# Mutations in a minibinder designed against TsaE

The target was the bacterial tRNA threonylcarbamoyladenosine biosynthesis protein TsaE.

Target sequence: MSTRTEISSVSPEETEAAGERLGRALRPGAVVALTGELGAGKTCFIQGLVRGLGAAVRATSPTFVLVNQYKGRVPIHHVDAYRTQSLTEMIDLGLLELMSGEGVTLIEWADKLRSLLPPDAIHVSIRGVGDEPRQITIHLS

Starting binder: SRPLRVFKSIGRRARAASLEELEAYRRELRRNFKRLIAEDPDDAETIRAFWKTMKLVVKLIRERKAQ

Backbone model:
């Protein structure tokens, strides 16, 4: 059974709070796939997710590496697919094994990895840029 | 499809497999999924079969190692 939740956010703080609420509900092995334009708030939402998972450190974008690791109640794998050149490259780097384990995998720019995602991945879409409100859609399978 | 049959076959054999066999299945699953994605990345049925089987194999490997 699938569930769709819509959230309107007027600030980075509200976007982070939405991420935190989802993070508190995530179970081991969850995959969260984020999409949205540059500047829409994907990293802000992930900062919330990571806090909701119980991590003590603030998430930052893995701009120079493909994956950052944090530790909450389970391991947290923060993946940024912005720079990926091919799906097979991501497979060779071990992404499938990461997503098959007991940690939680959080993916920015996940539309680039659509074919690799497990069918029970949670999809989060963030629309809006600049000073405009954000519309956050969370789709649970 | 041939990858779909491979994934389902491994899924049926996994529960009776040794740790060594399971590690070989994991590598075979990755190779075949890599090929599938290169050739037909929109085959949702086969991708679903892959994930069902891969998660089972990874779980069984973890269980065997914990004994």
């Amino acid at each position: 059974m699938s569930t769709r939740t819509e959230i309107s956010s007027v600030s980075p703080e509200e976007t982070e709070a939405a991420g935190e609420r989802l993070g508190r509900a995530l179970r081991p092995g969850a995959v969260v796939a984020l999409t949205g334009e540059l500047g829409a708030g994907k990293t802000c939402f992930i900062q919330g997710l990571v806090r909701g998972l119980g991590a003590a450190v603030r998430a930052t974008s893995p701009t120079f590496v493909l994956v950052n690791q944090y530790k909450g109640r389970v391991p947290i794998h923060h993946v940024d697919a912005y720079r990926t050149q091919s799906l097979t490259e991501m497979i060779d780097l071990g992404l499938l094994e990461l997503m098959s384990g007991e940690g939680v995998t959080l993916i920015e720019w996940a539309d680039k990895l659509r074919s690799l995602l497990p069918p029970d991945a949670i999809h989060v879409s963030i629309r809006g840029v600049g000073d405009e409100p954000r519309q956050i859609t969370i789709h649970l399978s | 499809s041939r990858p779909l049959r491979v994934f389902k076959s491994i899924g049926r054999r996994a529960r009776a497999a040794s740790l060594e066999e399971l590690e070989a299945y994991r590598r075979e699953l990755r190779r075949n999924f890599k090929r599938l994605i290169a050739e037909d990345p929109d085959d949702a049925e086969t991708i679903r079969a892959f994930w069902k089987t891969m998660k089972l194999v990874v779980k069984l490997i973890r269980e065997r190692k914990a004994q």

All structures, and every judgment of whether a mutation helped, harmed or preserved binding, were computed rather than measured.

## 1. R30W, K34Y and M54Q

In binder helix 2, Arg30 and Lys34 lay against target Ile91 and formed salt bridges with target Glu97 and Asp92, respectively. Met54, in helix 3, grazed target Leu96, Glu97 and Ser100. Once all three were mutated, the predicted interaction was severely undermined, and the starting design was retained.

Trp30 rested on target Leu96 and Glu97, Tyr34 kept the Ile91 contact, and Gln54 only brushed Ser100. Both salt bridges disappeared, as did one from binder Arg26 to Glu97. These losses may have contributed, but no single mutation could be blamed.

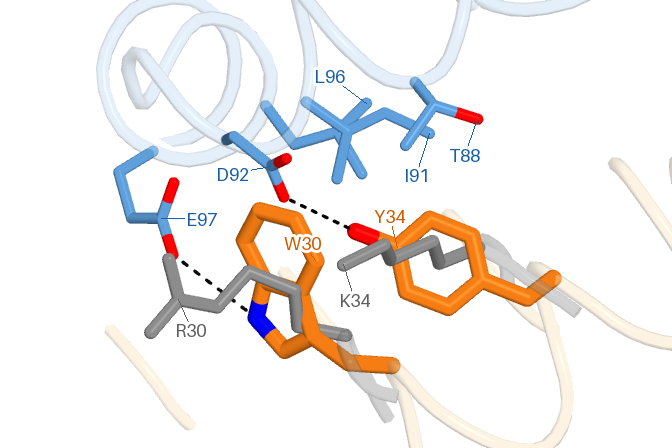
R30W and K34Y near target Ile91, Asp92, Leu96 and Glu97, with old side chains gray, new ones orange and target residues blue. Dashes in these pictures mark polar contacts in a single prediction; a bond that most other predictions lack is treated as absent in the text.

## 2. K34R, F50Y and W51V

Binder Lys34 paired with target Asp92. In helix 3, Phe50 touched target Leu96, while Trp51 spanned Leu96, Met99, Leu117, Pro118 and Pro119. Relative to the starting design, this mutant was predicted to bind far worse, and it was discarded.

No reliable binding pose emerged. Shrinking the broadly contacting tryptophan was a plausible cause, although the mutations were not separated here.

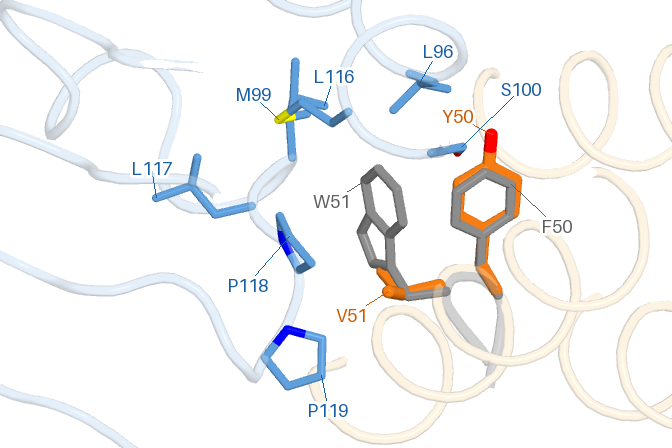
W51V and F50Y laid onto the earlier pose, near target Leu96, Met99 and Leu116 to Pro119.

## 3. F33D

Phe33, in binder helix 2, nestled against target Leu96 and Leu116. F33D left a much weaker predicted binder and was not kept.

Asp33 touched only Leu96 and sat close to the like charge of target Glu97. The pose shifted: binder Arg30 and Lys34 found new backbone hydrogen bonds, but both salt bridges to Glu97 broke. A carboxylate probably suited neither the leucines nor their acidic neighbor.

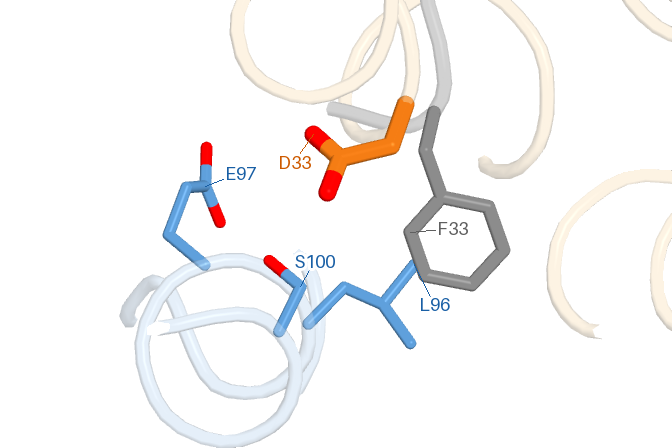
F33D near target Leu96, Glu97 and Ser100, with the old binder laid onto the new pose.

## 4. W51V

Binder Trp51 covered target Leu96, Met99 and Leu117 to Pro119. With W51V alone, the modelled interaction was greatly weakened, so the starting design stood.

Val51 reached only Pro118, and binder Ile37 and Arg48 lost their contacts with target Ser115 and Pro119, respectively. Valine was apparently too small to replace the ring, which could also account for mutant 2.

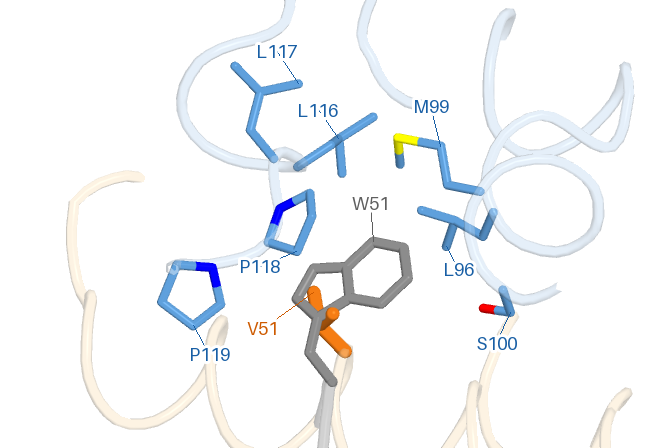
W51V near target Leu96, Met99 and Leu116 to Pro119.

## 5. W51I

Isoleucine, one carbon larger than valine, replaced binder Trp51 on the same target patch. Compared with the starting design, W51I was predicted to bind far worse and was dropped.

The mutant could not be placed on the target with confidence. A branched aliphatic chain presumably could not reproduce the flat face that tryptophan offered to the target's prolines.

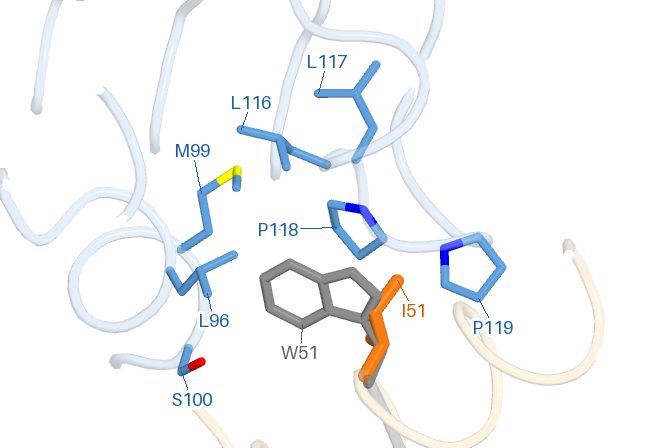
W51I laid onto the earlier pose, near target Leu96, Met99 and Leu116 to Pro119.

## 6. W51M

Methionine, which is longer and unbranched, next replaced binder Trp51 beside target Met99 and Leu117 to Pro119. W51M made the binder much weaker in the prediction, and the starting design remained the best so far.

Again the pose was uncertain. Three aliphatic replacements had now fared poorly, suggesting that hydrophobicity alone was insufficient here.

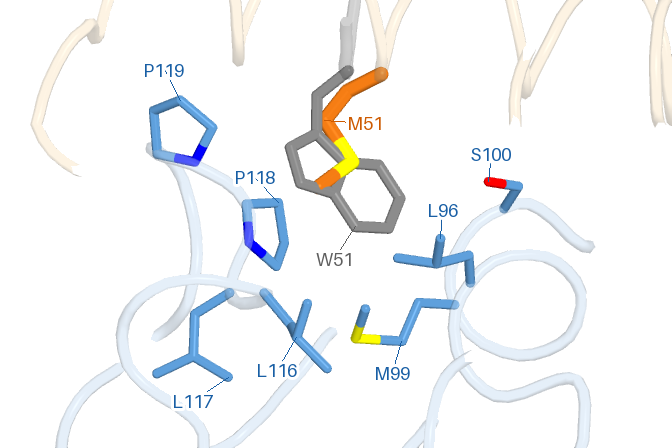
W51M near target Leu96, Met99 and Leu116 to Pro119.

## 7. I47N

Ile47, in binder helix 3, made only glancing contact with target Ser115. Once I47N was made, the predicted interaction was strengthened, and this mutant became the best design so far.

Asn47 lightly touched target Ser115, Leu117 and Pro119, which hardly explained the gain. Its amide may have suited the nearby backbone, to which it formed hydrogen bonds in later models.

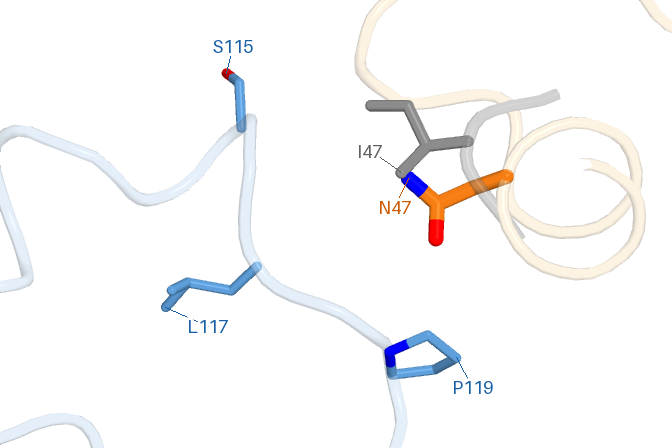
I47N near target Ser115, Leu117 and Pro119.

## 8. R30I

Binder Arg30 lay on target Ile91 and formed a salt bridge with Glu97. Relative to the best design so far, R30I was predicted to bind better, and it was carried forward with I47N.

Ile30 settled against target Leu96 and Glu97. Binder Lys34 gained contact with target Thr88, and both Asn47 and the backbone of binder Pro41 hydrogen-bonded to target Ser115. The salt bridges from positions 26 and 30 were lost, so a compact hydrophobic residue that let the helices seat differently seemed to be worth more than those charge pairs.

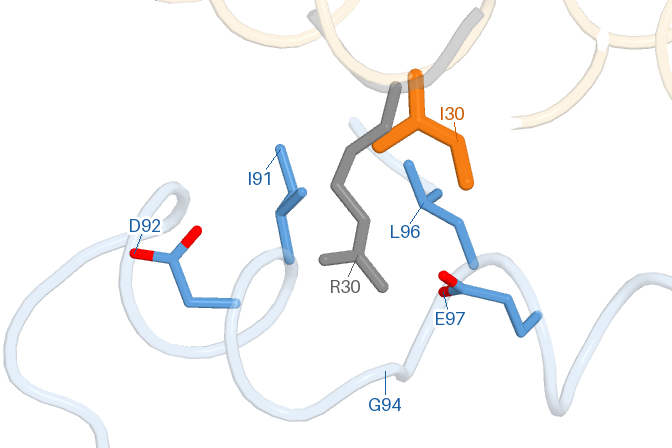
R30I near target Ile91, Asp92, Leu96 and Glu97.

## 9. R26K

Arg26, in binder helix 2, no longer had a stable contact with the target. R26K left an equally good predicted binder and was not adopted.

Lys26 only grazed target Glu97. Exchanging one positive side chain for another at the edge of the interface probably changed little.

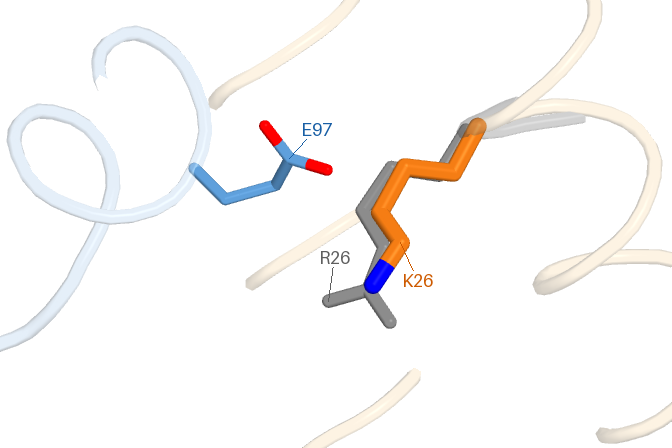
R26K near target Glu97.

## 10. R48K, W51M and R62L

In binder helix 3, Arg48 rested on target Pro119 and Arg62 formed a salt bridge with target Glu102. Trp51 covered its patch and now also hydrogen-bonded to the backbone of target Leu116. After these three mutations, the computed interaction was severely undermined, and the I47N/R30I design was retained.

Lys48 scarcely reached Pro119, and Leu62 had no lasting contact. Met51 touched Leu116, Pro118 and Pro119 without the hydrogen bond, and binder Asn47 lost its bond to the backbone of target Leu117. Given mutant 6, W51M was the likeliest cause, though the others may have contributed.

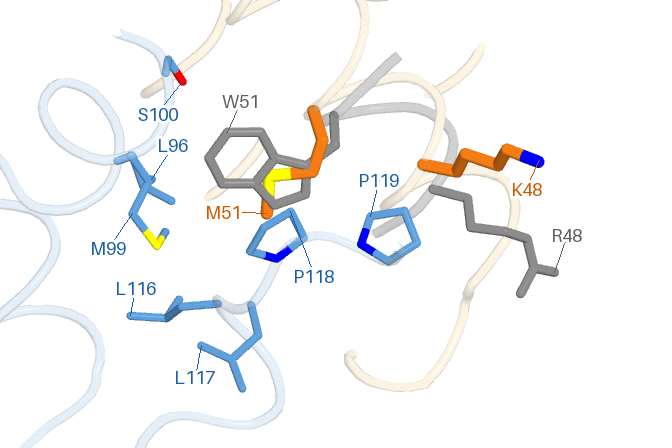
W51M and R48K near target Leu96, Met99 and Leu116 to Pro119.

## 11. R26K, T46A and W51H

Neither binder Arg26 nor Thr46, in helix 3, consistently touched the target. Trp51 contacted target Leu96, Met99, Ser100 and Leu117 to Pro119 and hydrogen-bonded to the Leu116 backbone. Against the best design so far, this mutant was predicted to bind better, and all three mutations were carried forward.

Lys26 lay against target Glu97, while Ala46 made no steady contact. His51 gave up Leu96, Met99 and Ser100 but kept the hydrogen bond and the contacts with Leu117 to Pro119. Like tryptophan, histidine has a flat ring with an NH donor, which may explain why it was tolerated where aliphatic residues were not. The gain itself could not be assigned to one mutation.

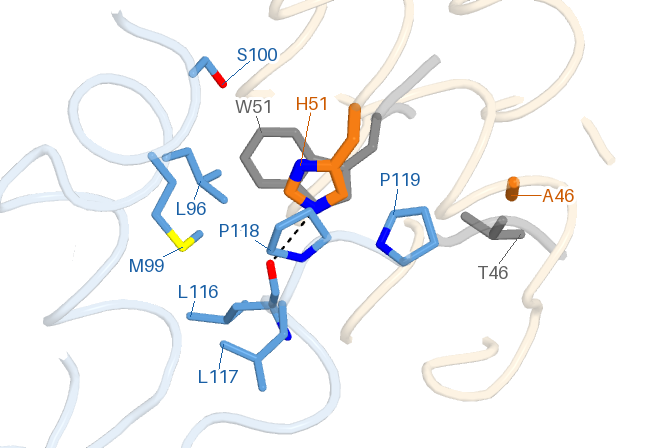
W51H and T46A, with target Leu96, Met99 and Leu116 to Pro119.

## 12. F50Y

Binder Phe50 sat against target Leu96. F50Y yielded a weaker predicted binder and was rejected.

Tyr50 still touched Leu96. Some contacts appeared elsewhere, but binder Met54 lost target Glu97, and Lys55 and Val58 lost target Ser100. The added hydroxyl may have fitted this nonpolar site poorly and nudged helix 3 away.

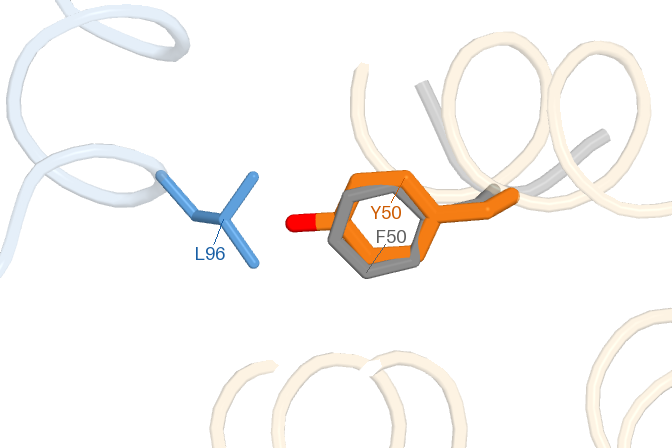
F50Y near target Leu96.

## 13. K26A, F33W and R48A

Binder Lys26 touched target Glu97, Phe33 touched Leu96 and Leu116, and Arg48 touched Pro119. Once these mutations were made, the predicted interaction was greatly weakened, and mutant 11 remained the best design so far.

Ala26 lost its contact and Ala48 only brushed Pro119. Trp33 kept both leucines and added target Ile91. The larger ring may have crowded the site, but its effect was not separated from those of the two alanines.

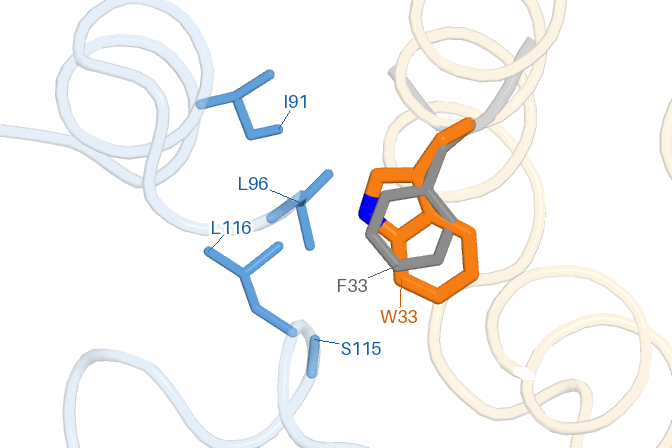
F33W near target Ile91, Leu96, Ser115 and Leu116.

## 14. R48S

Binder Arg48 leaned on target Pro119. Relative to the best design so far, R48S was expected to bind about the same, and it was not kept.

Ser48 made only faint contact with the proline, so the long side chain appeared dispensable. This made R48A a less likely explanation for mutant 13.

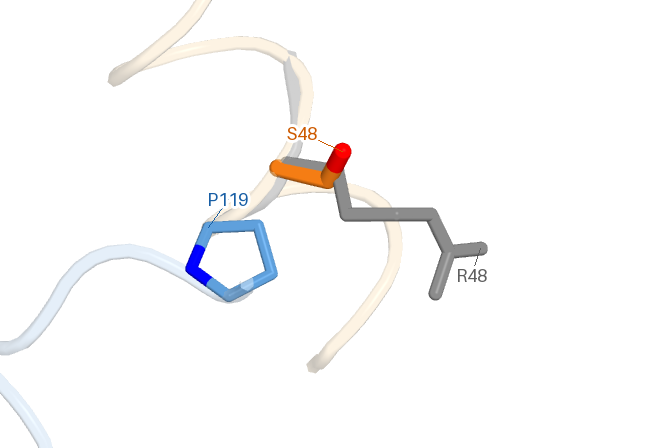
R48S near target Pro119.

## 15. K55R

Lys55, in binder helix 3, touched target Ser100 and formed a salt bridge with Asp120. K55R left the binder about equally good in the prediction, and lysine was retained.

Arg55 reproduced both contacts, suggesting that either positive side chain could serve. A new salt bridge between binder Lys26 and target Glu97 brought no evident benefit.

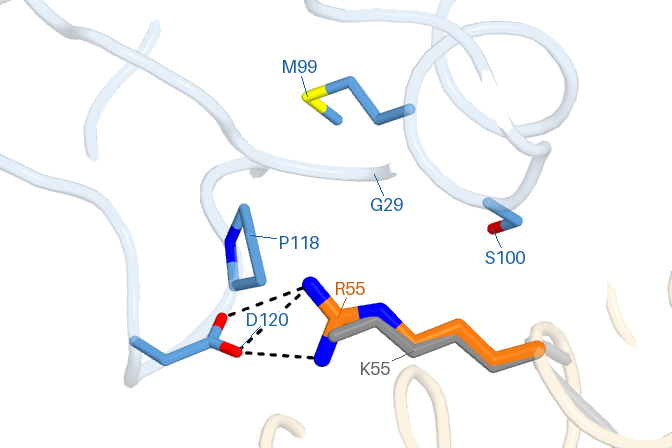
K55R near target Met99, Ser100, Pro118 and Asp120.

## 16. I30V

Binder Ile30 rested against target Glu97. With I30V, the modelled interaction was essentially preserved, and the mutation was not adopted.

Val30 only grazed target Ile91 and Glu97, and binder Met54 lost its Glu97 contact. The benefit at position 30 may therefore have come more from replacing arginine with a compact residue than from a particular contact.

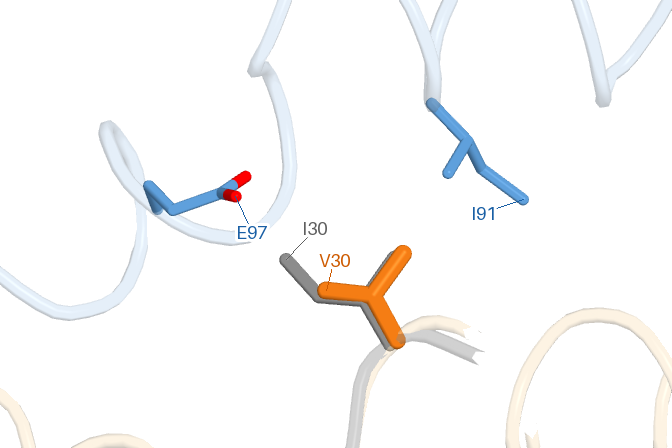
I30V near target Ile91 and Glu97.

## The best design and what the target favors

The best design overall was mutant 11, carrying R26K, R30I, T46A, I47N and W51H. It had a confidently modelled interface and was predicted to bind far better than the starting design.

Final binder: SRPLRVFKSIGRRARAASLEELEAYKRELIRNFKRLIAEDPDDAEANRAFHKTMKLVVKLIRERKAQ

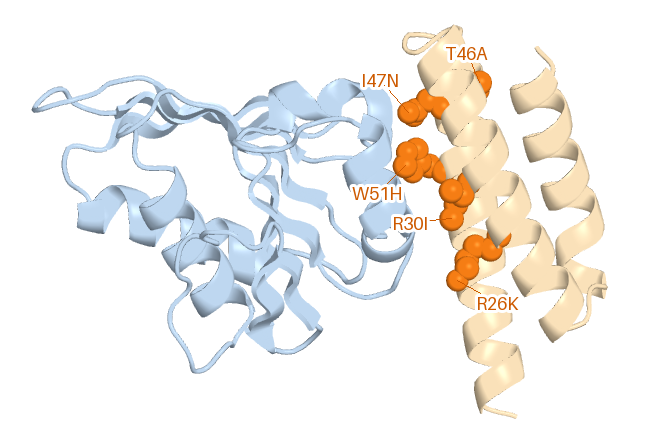
The final complex, with the target pale blue, the binder pale orange and side chains that differ from the start shown as orange spheres.

The predictions favored a nonpolar center, with binder Phe33 and Phe50 on target Leu96, and Phe33 and Ile37 on Leu116. Beside it, they favored a flat ring with an NH donor at binder position 51, histidine or tryptophan, against target Leu116 to Pro119. Asparagine was preferred at position 47, where it bonded to the backbone of target Ser115 and Leu117, and isoleucine or valine at position 30.

Around this center, binder Lys34, Lys55 and Arg62 paired with target Asp92, Asp120 and Glu102, although none of these charges was removed in isolation. Positions 26 and 55 accepted lysine or arginine, and position 48 tolerated serine. The predictions argued against aliphatic residues at position 51, aspartate at 33 and tyrosine at 50, and less certainly against tryptophan at 33.